The target is an ATP-binding protein from Actinomycetaceae, possibly a single domain of it. The binding site pairs a helix, carrying both acidic and hydrophobic side chains, with a neighbouring strand whose backbone is available for hydrogen bonding.

Target sequence: MIIQIGITGVTRELSFEVKMSEDELFSKVREALEGKTNLEFTDAKERRVIIPSDKLGYVLVAESKRGPVGFTV

Starting nanobody: QVQLQESGGGLVQAGGSLRLSCAASGRLTEDITFGWFRQAPGKEREFVATIQWRRGYTYYTDSVKGRFTISRDNAKNTVYLQMNSLKPDDTAVYYCAAVQGRGMIAIDEDFYEYWGQGTQVTVSS

Computed backbone of the complex, before any changes:
Amino acid sequence: MIIQIGITGVTRELSFEVKMSEDELFSKVREALEGKTNLEFTDAKERRVIIPSDKLGYVLVAESKRGPVGFTV
Amino acid sequence: QVQLQESGGGLVQAGGSLRLSCAASGRLTEDITFGWFRQAPGKEREFVATIQWRRGYTYYTDSVKGRFTISRDNAKNTVYLQMNSLKPDDTAVYYCAAVQGRGMIAIDEDFYEYWGQGTQVTVSS
Repeated sequence: MIIQIGITGVTRELSFEVKMSEDELFSKVREALEGKTNLEFTDAKERRVIIPSDKLGYVLVAESKRGPVGFTV
Repeated sequence: QVQLQESGGGLVQAGGSLRLSCAASGRLTEDITFGWFRQAPGKEREFVATIQWRRGYTYYTDSVKGRFTISRDNAKNTVYLQMNSLKPDDTAVYYCAAVQGRGMIAIDEDFYEYWGQGTQVTVSS
């Protein structure tokens, strides 16, 4: 699953692949915001991504049919 | 394009309740995310609540948790904000907003593409 994360005050979003369900993603993001902790991911290439919860603007699940060829490029 | 129209605002006494509606029309997909924002006089517009249309995931700003409930009616393409235990501090123009995509927690107003014109809510003491 490819996700897009918007950071408050930054115009460029983060985009990477994670191996989890949509329900797991929602729970993880909500828990980080409610607990005021870091949001941490390991991407498909085993790289760690850490986002402070106070910098999180949004989390979106990317459309698979809106690949690099579409209007998002 | 998506068009949004808010309704249900008005004058209510403190402790009272109101239900706002946001009717959506145009090119809607199941992968749309809605939010409610509000702007009190002399203040910046602030996030209130968000709902993902497809899965019904919701998130609320702390000041409204337990008092406000965001919900949807798929048959009417309408999003609701049930506002209970209203306080004078809840007085504001309430805006419905939308963005294409499966948002989980979409707090920053800059990421919303479509906006309604707003509906006034006034809570008297």

Residues are numbered sequentially along each chain, not by an antibody scheme, and all swaps were in the binder. Every structure and every effect on binding here was computed, not measured.

At the start, the binder's CDR2 faced target helix residues E22, D23, F26, R30 and L33. Its CDR3 ran along the target strand, making backbone hydrogen bonds to G57, V59 and V61.

## Mutant 1: D108G and D110E

Predicted binding fell after D108G and D110E. G108 kept the backbone hydrogen bond to target G57 but no longer rested against it, while E110 only grazed target T8 and G9. Glycine may have loosened the loop, though the swaps were not tested separately.

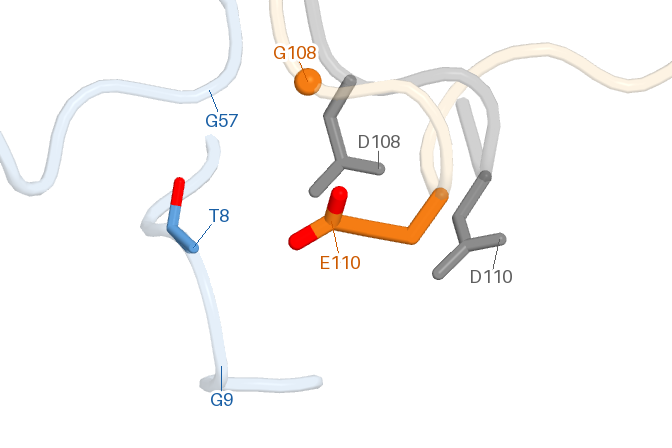
D108G and D110E near target T8, G9 and G57, with old side chains gray, new ones orange and target residues blue. These views use one predicted model apiece and draw its polar contacts as dashes; the text counts only contacts that most of the models share.

## Mutant 2: M104A

M104A was a predicted loss for binding. In CDR3, methionine had reached target E22, L25, F26 and V59; alanine kept only F26 and V59, along with the backbone bond. In this setting, the shorter side chain may have left space unfilled.

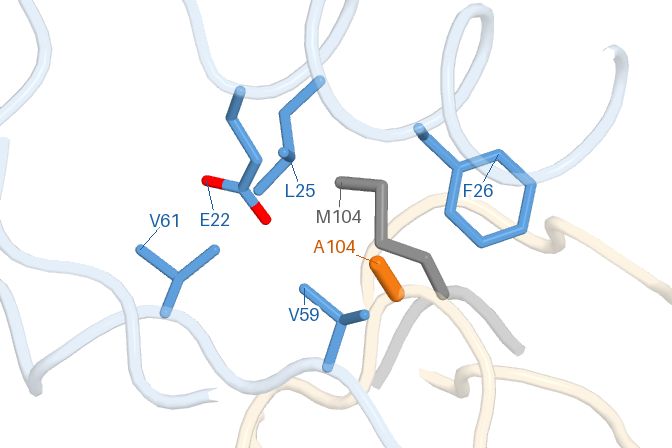
M104A beside target E22, L25, F26 and V59.

## Mutant 3: E30S and G103T

With E30S and G103T, the modelled hold on the target was tighter. S30, in CDR1, made no lasting contact, and T103 brushed target V59 and L60 as glycine had. Binder R55 gained packing against target E22, and I105 traded target L33 for V59. Threonine might have steadied CDR3, but neither swap can be credited alone. Both were carried forward.

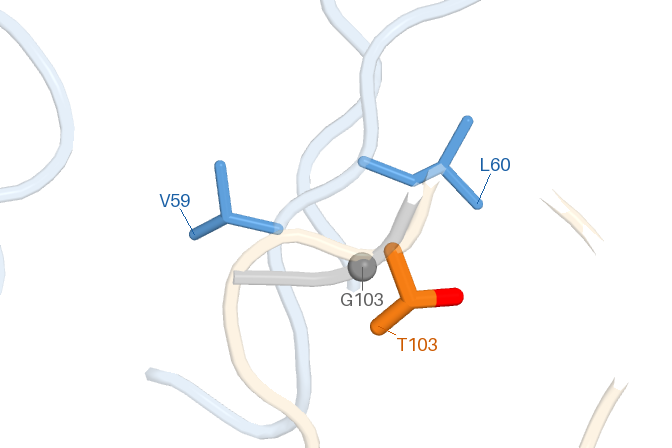
G103T beside target V59 and L60.

## Mutant 4: M104Y and I107N

Predicted binding for M104Y with I107N was far weaker than for the best design so far. Tyrosine hydrogen-bonded to the backbone of target F26 but gave up E22 and L25, and polar N107 lost the hydrophobic contact with target L33. Binder Y57 also lost packing against target E22 and D23, suggesting that the bulky ring disturbed the fit.

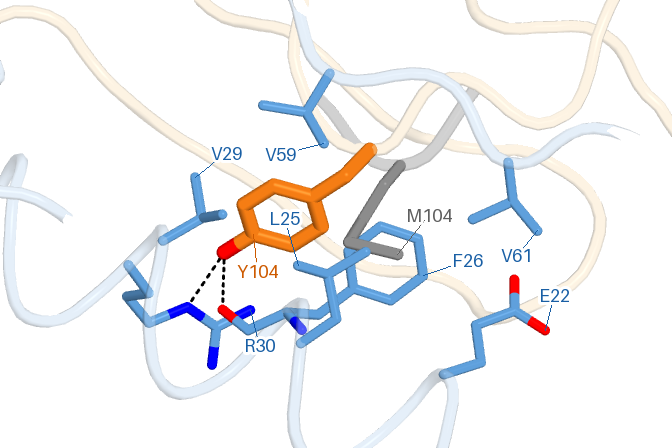
M104Y among target E22, L25, F26, V29 and V59.

## Mutant 5: Y57L

Next to the best design so far, Y57L was predicted to bind worse. The tyrosine had lain against target E22, D23 and F26 and hydrogen-bonded to D23. Leucine, with no hydroxyl, kept only F26, so the lost hold on the acidic patch probably mattered here.

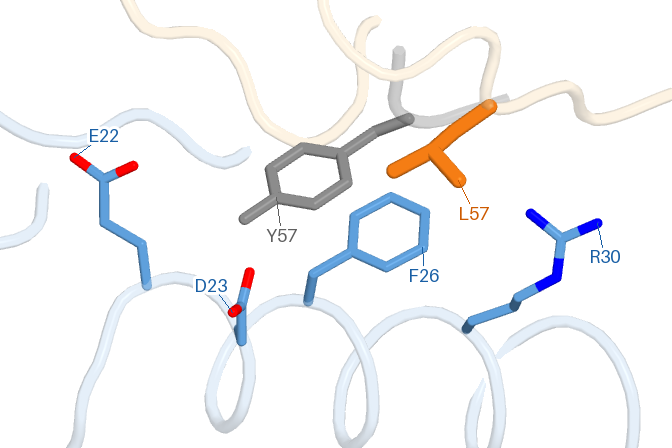
Y57L facing target E22, D23 and F26.

## Mutant 6: T103I and F111Q

The T103I and F111Q mutant was expected to bind less tightly. Isoleucine made fuller contact with target L60, while glutamine lost L60 and kept Y58. That exchange does not clearly explain the decline.

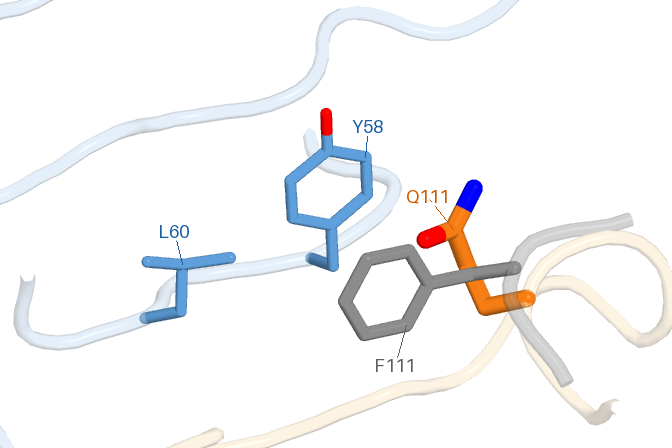
F111Q beside target Y58 and L60.

## Mutant 7: Y57V and I105F

Predicted binding dropped sharply after Y57V and I105F. Valine kept target F26 but lost E22 and D23. F105 touched target V29 and L33 instead of V29 and V59, and binder I107 lost L33. A shortened CDR2 side chain and a crowding CDR3 ring could both have contributed.

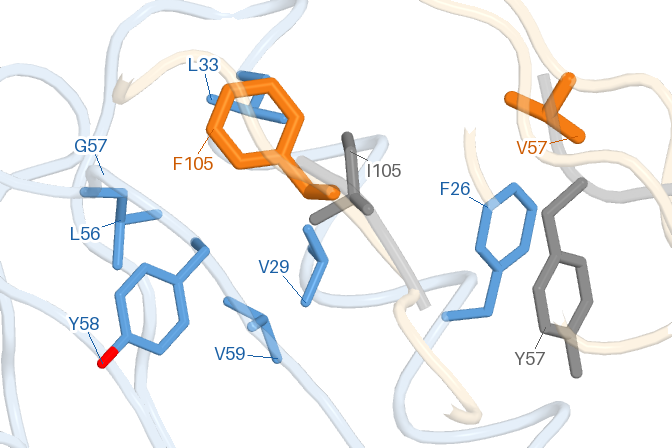
Y57V and I105F near target F26, V29, L33 and V59.

## Mutant 8: A106L and F111Y

A106L with F111Y was a computed loss for binding. Leucine leaned on target Y58, which alanine had only skimmed, and Y111 kept phenylalanine's contacts. However, binder R55, Y57 and I105 lost packing against target E22, D23 and V59, respectively. The added bulk may have nudged both loops.

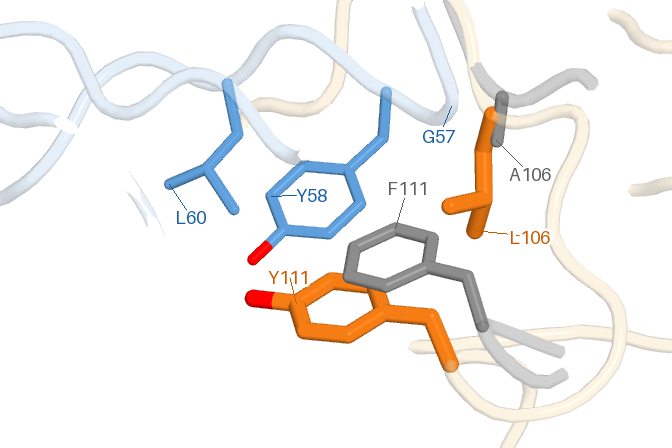
A106L and F111Y near target G57, Y58 and L60.

## Mutant 9: Y59F

Y59F left the modelled hold neither tighter nor looser and was not kept. Either ring in this CDR2 position rested on target L33, suggesting that the hydroxyl added little.

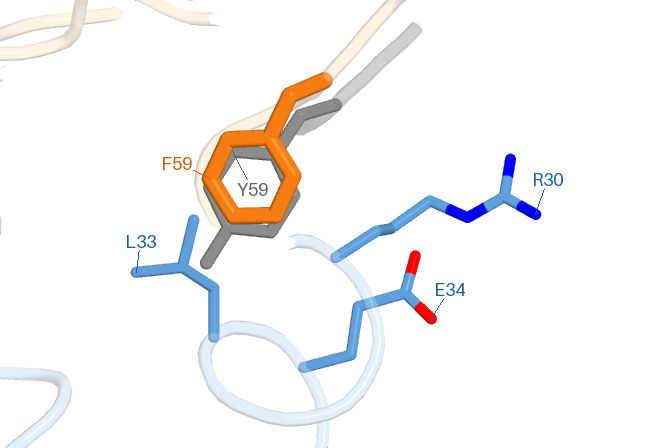
Y59F near target R30, L33 and E34.

## Mutant 10: M104G and F111Y

For M104G with F111Y, predicted binding strength was lower. Y111 retained target Y58 and L60, but G104 lost methionine's packing and its backbone bond to target V59. The binder shifted, with its R102 leaving target E22 and V61 for Q4 and E13.

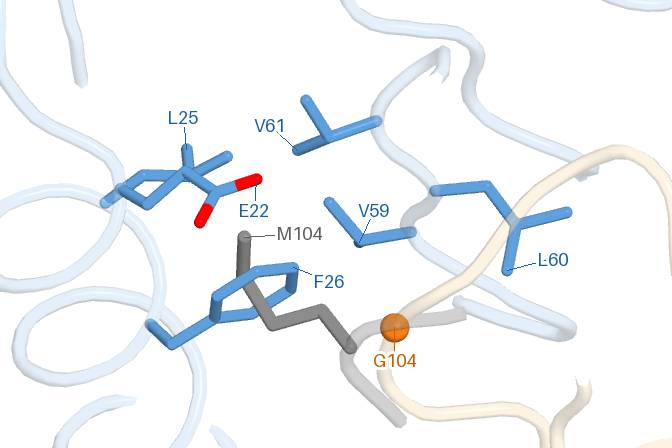
M104G near target E22, L25, F26, V59 and L60.

## Mutant 11: M104G

M104G alone was also predicted to bind worse. The binder again shifted, losing its backbone bonds to target V59 and V61, so the displacement did not require F111Y. Flexible glycine probably held the loop less firmly along the strand.

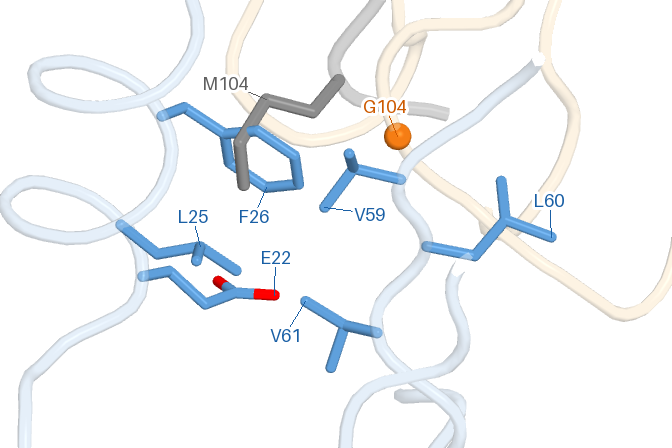
M104G alone, near target F26, V59, L60 and V61.

## Mutant 12: I107Q

I107Q was expected to bind less tightly than the best design so far. Glutamine kept the backbone bond to target G57 and added a hydrogen bond to the backbone of L56, but gave up L33. Binder I105 again traded contacts, this time target V59 for L33. The polar gain apparently did not repay the altered hydrophobic packing.

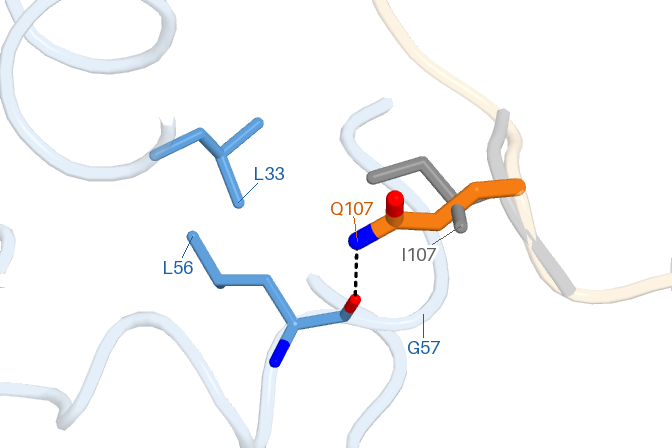
I107Q near target L33, L56 and G57.

## Mutant 13: R55G

Predicted binding was greatly reduced after R55G. The CDR2 arginine had formed salt bridges with target E22 and D23, whereas glycine made no lasting contact. Binder Y57 lost packing against the same pair, suggesting that arginine anchored the loop on this acidic patch.

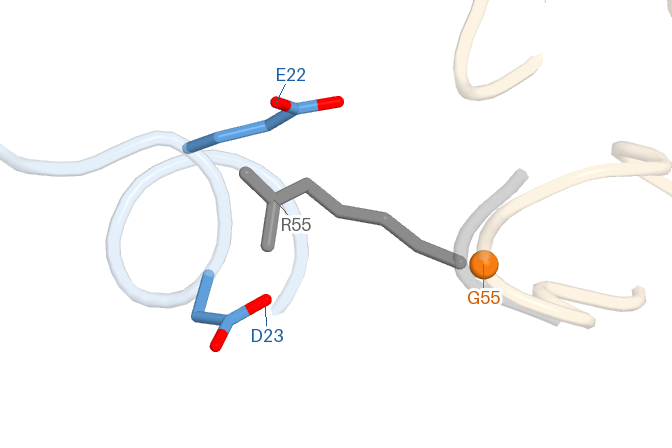
R55G opposite target E22 and D23.

## Mutant 14: A106V and D108Q

A106V with D108Q was about binding-neutral in the model, and neither was kept. Valine added contact with target Y58, and glutamine preserved both the packing and the backbone bond at target G57. The charge at position 108 appeared dispensable in this pair.

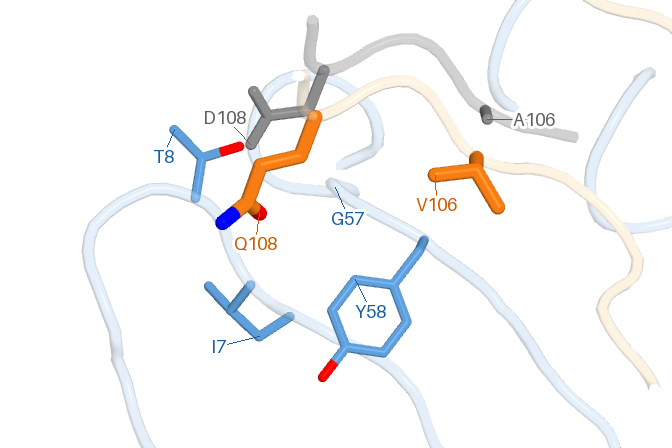
A106V and D108Q near target T8, G57 and Y58.

## Mutant 15: F111R

F111R tightened the modelled hold and was carried forward. Arginine stayed against target Y58 but lost L60. Elsewhere, binder R54 gained a salt bridge to target E22, and D108 a hydrogen bond to target T8. Arginine can lie along an aromatic ring and may suit an acidic target, but the benefit could have been indirect.

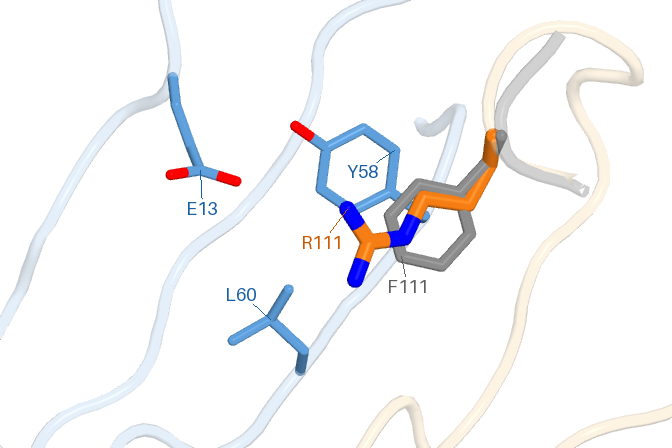
F111R near target E13, Y58 and L60.

## Mutant 16: M104G

With R111 in place, predicted binding for M104G was again lower than for the best design so far. The backbone bond to target V59 survived this time, but packing against L25, F26 and V59 vanished. Extra contacts from binder I105 apparently could not compensate.

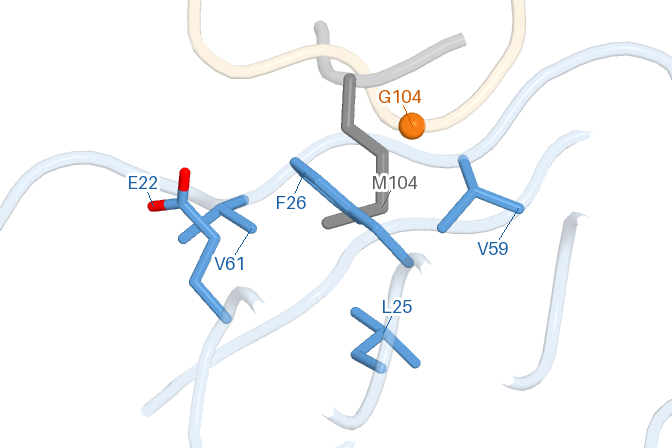
M104G beside target L25, F26 and V59.

## Mutant 17: M104A

Next to the best design so far, M104A was predicted to bind better, and it was carried forward. Alanine gave up target L25, kept F26 and V59, and gained V29. CDR2 rearranged: Q52 and R55 met target F26, while Y57 gained target R30 and lost its hydrogen bonds to D23.

The same swap had been unfavourable before S30, T103 and R111 were present. Those changes may have allowed a fit in which a methyl group was enough.

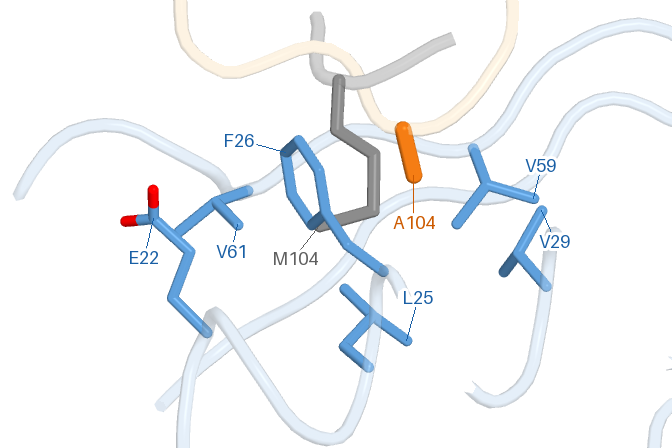
M104A among target L25, F26, V29 and V59.

## Mutant 18: Y57L and I107L

Y57L with I107L was expected to bind about as tightly as the best design so far, and was not kept. L57 retained target F26 and R30, and L107 kept the backbone bond to target G57. Tyrosine was no longer bonding to target D23, which plausibly explains why leucine was now tolerated.

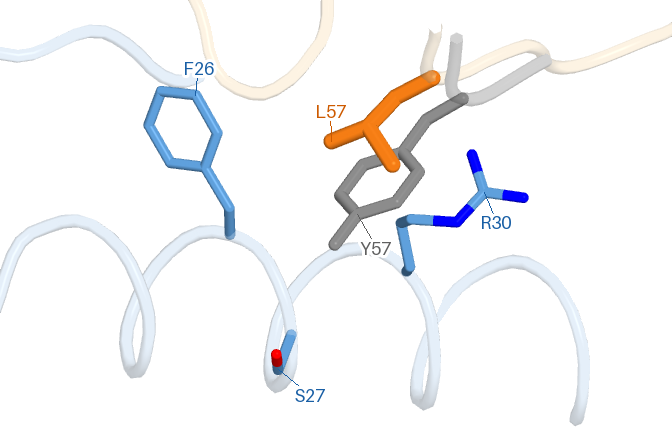
Y57L near target F26, S27 and R30.

## The resulting design

The best design was mutant 17, carrying E30S, G103T, M104A and F111R. It was predicted to bind far better than the starting nanobody, with moderate confidence in the modelled interface.

Final sequence: QVQLQESGGGLVQAGGSLRLSCAASGRLTSDITFGWFRQAPGKEREFVATIQWRRGYTYYTDSVKGRFTISRDNAKNTVYLQMNSLKPDDTAVYYCAAVQGRTAIAIDEDRYEYWGQGTQVTVSS

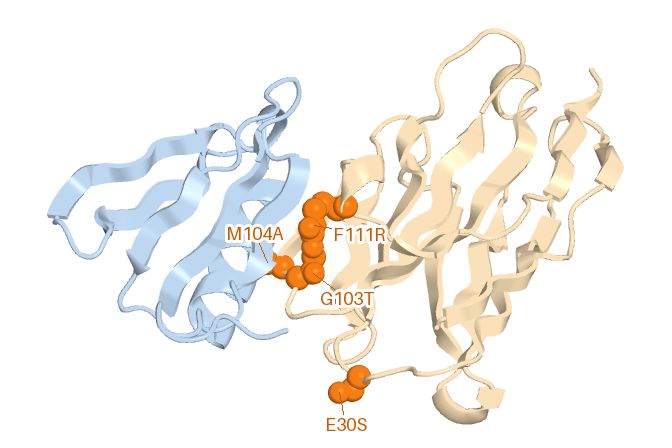
The final complex, with the target pale blue, the binder pale orange and side chains differing from the start as orange spheres.

## What this target wants

The predictions favored positive charge facing target E22 and D23, supplied by binder R55 with R54 and R102. They also favored a CDR3 paired with the target strand through the backbones of binder positions 102, 104, 105, 107 and 108.

Between helix and strand, the preference was for aliphatic side chains: isoleucine at 105, isoleucine or leucine at 107, and alanine at 104 once the other swaps were present. Binder position 59 accepted tyrosine or phenylalanine against target L33, and arginine suited 111 beside target Y58. Position 57 covered target F26, tolerating leucine in a design where tyrosine no longer bonded to D23.

The predictions argued against removing R55, placing glycine at 104 or putting a polar amide at 107. Large rings at 104 or 105 also fared poorly, though only paired swaps tested them. Because preferences changed with the surrounding residues, a rejected swap could be worth revisiting once the interface had moved.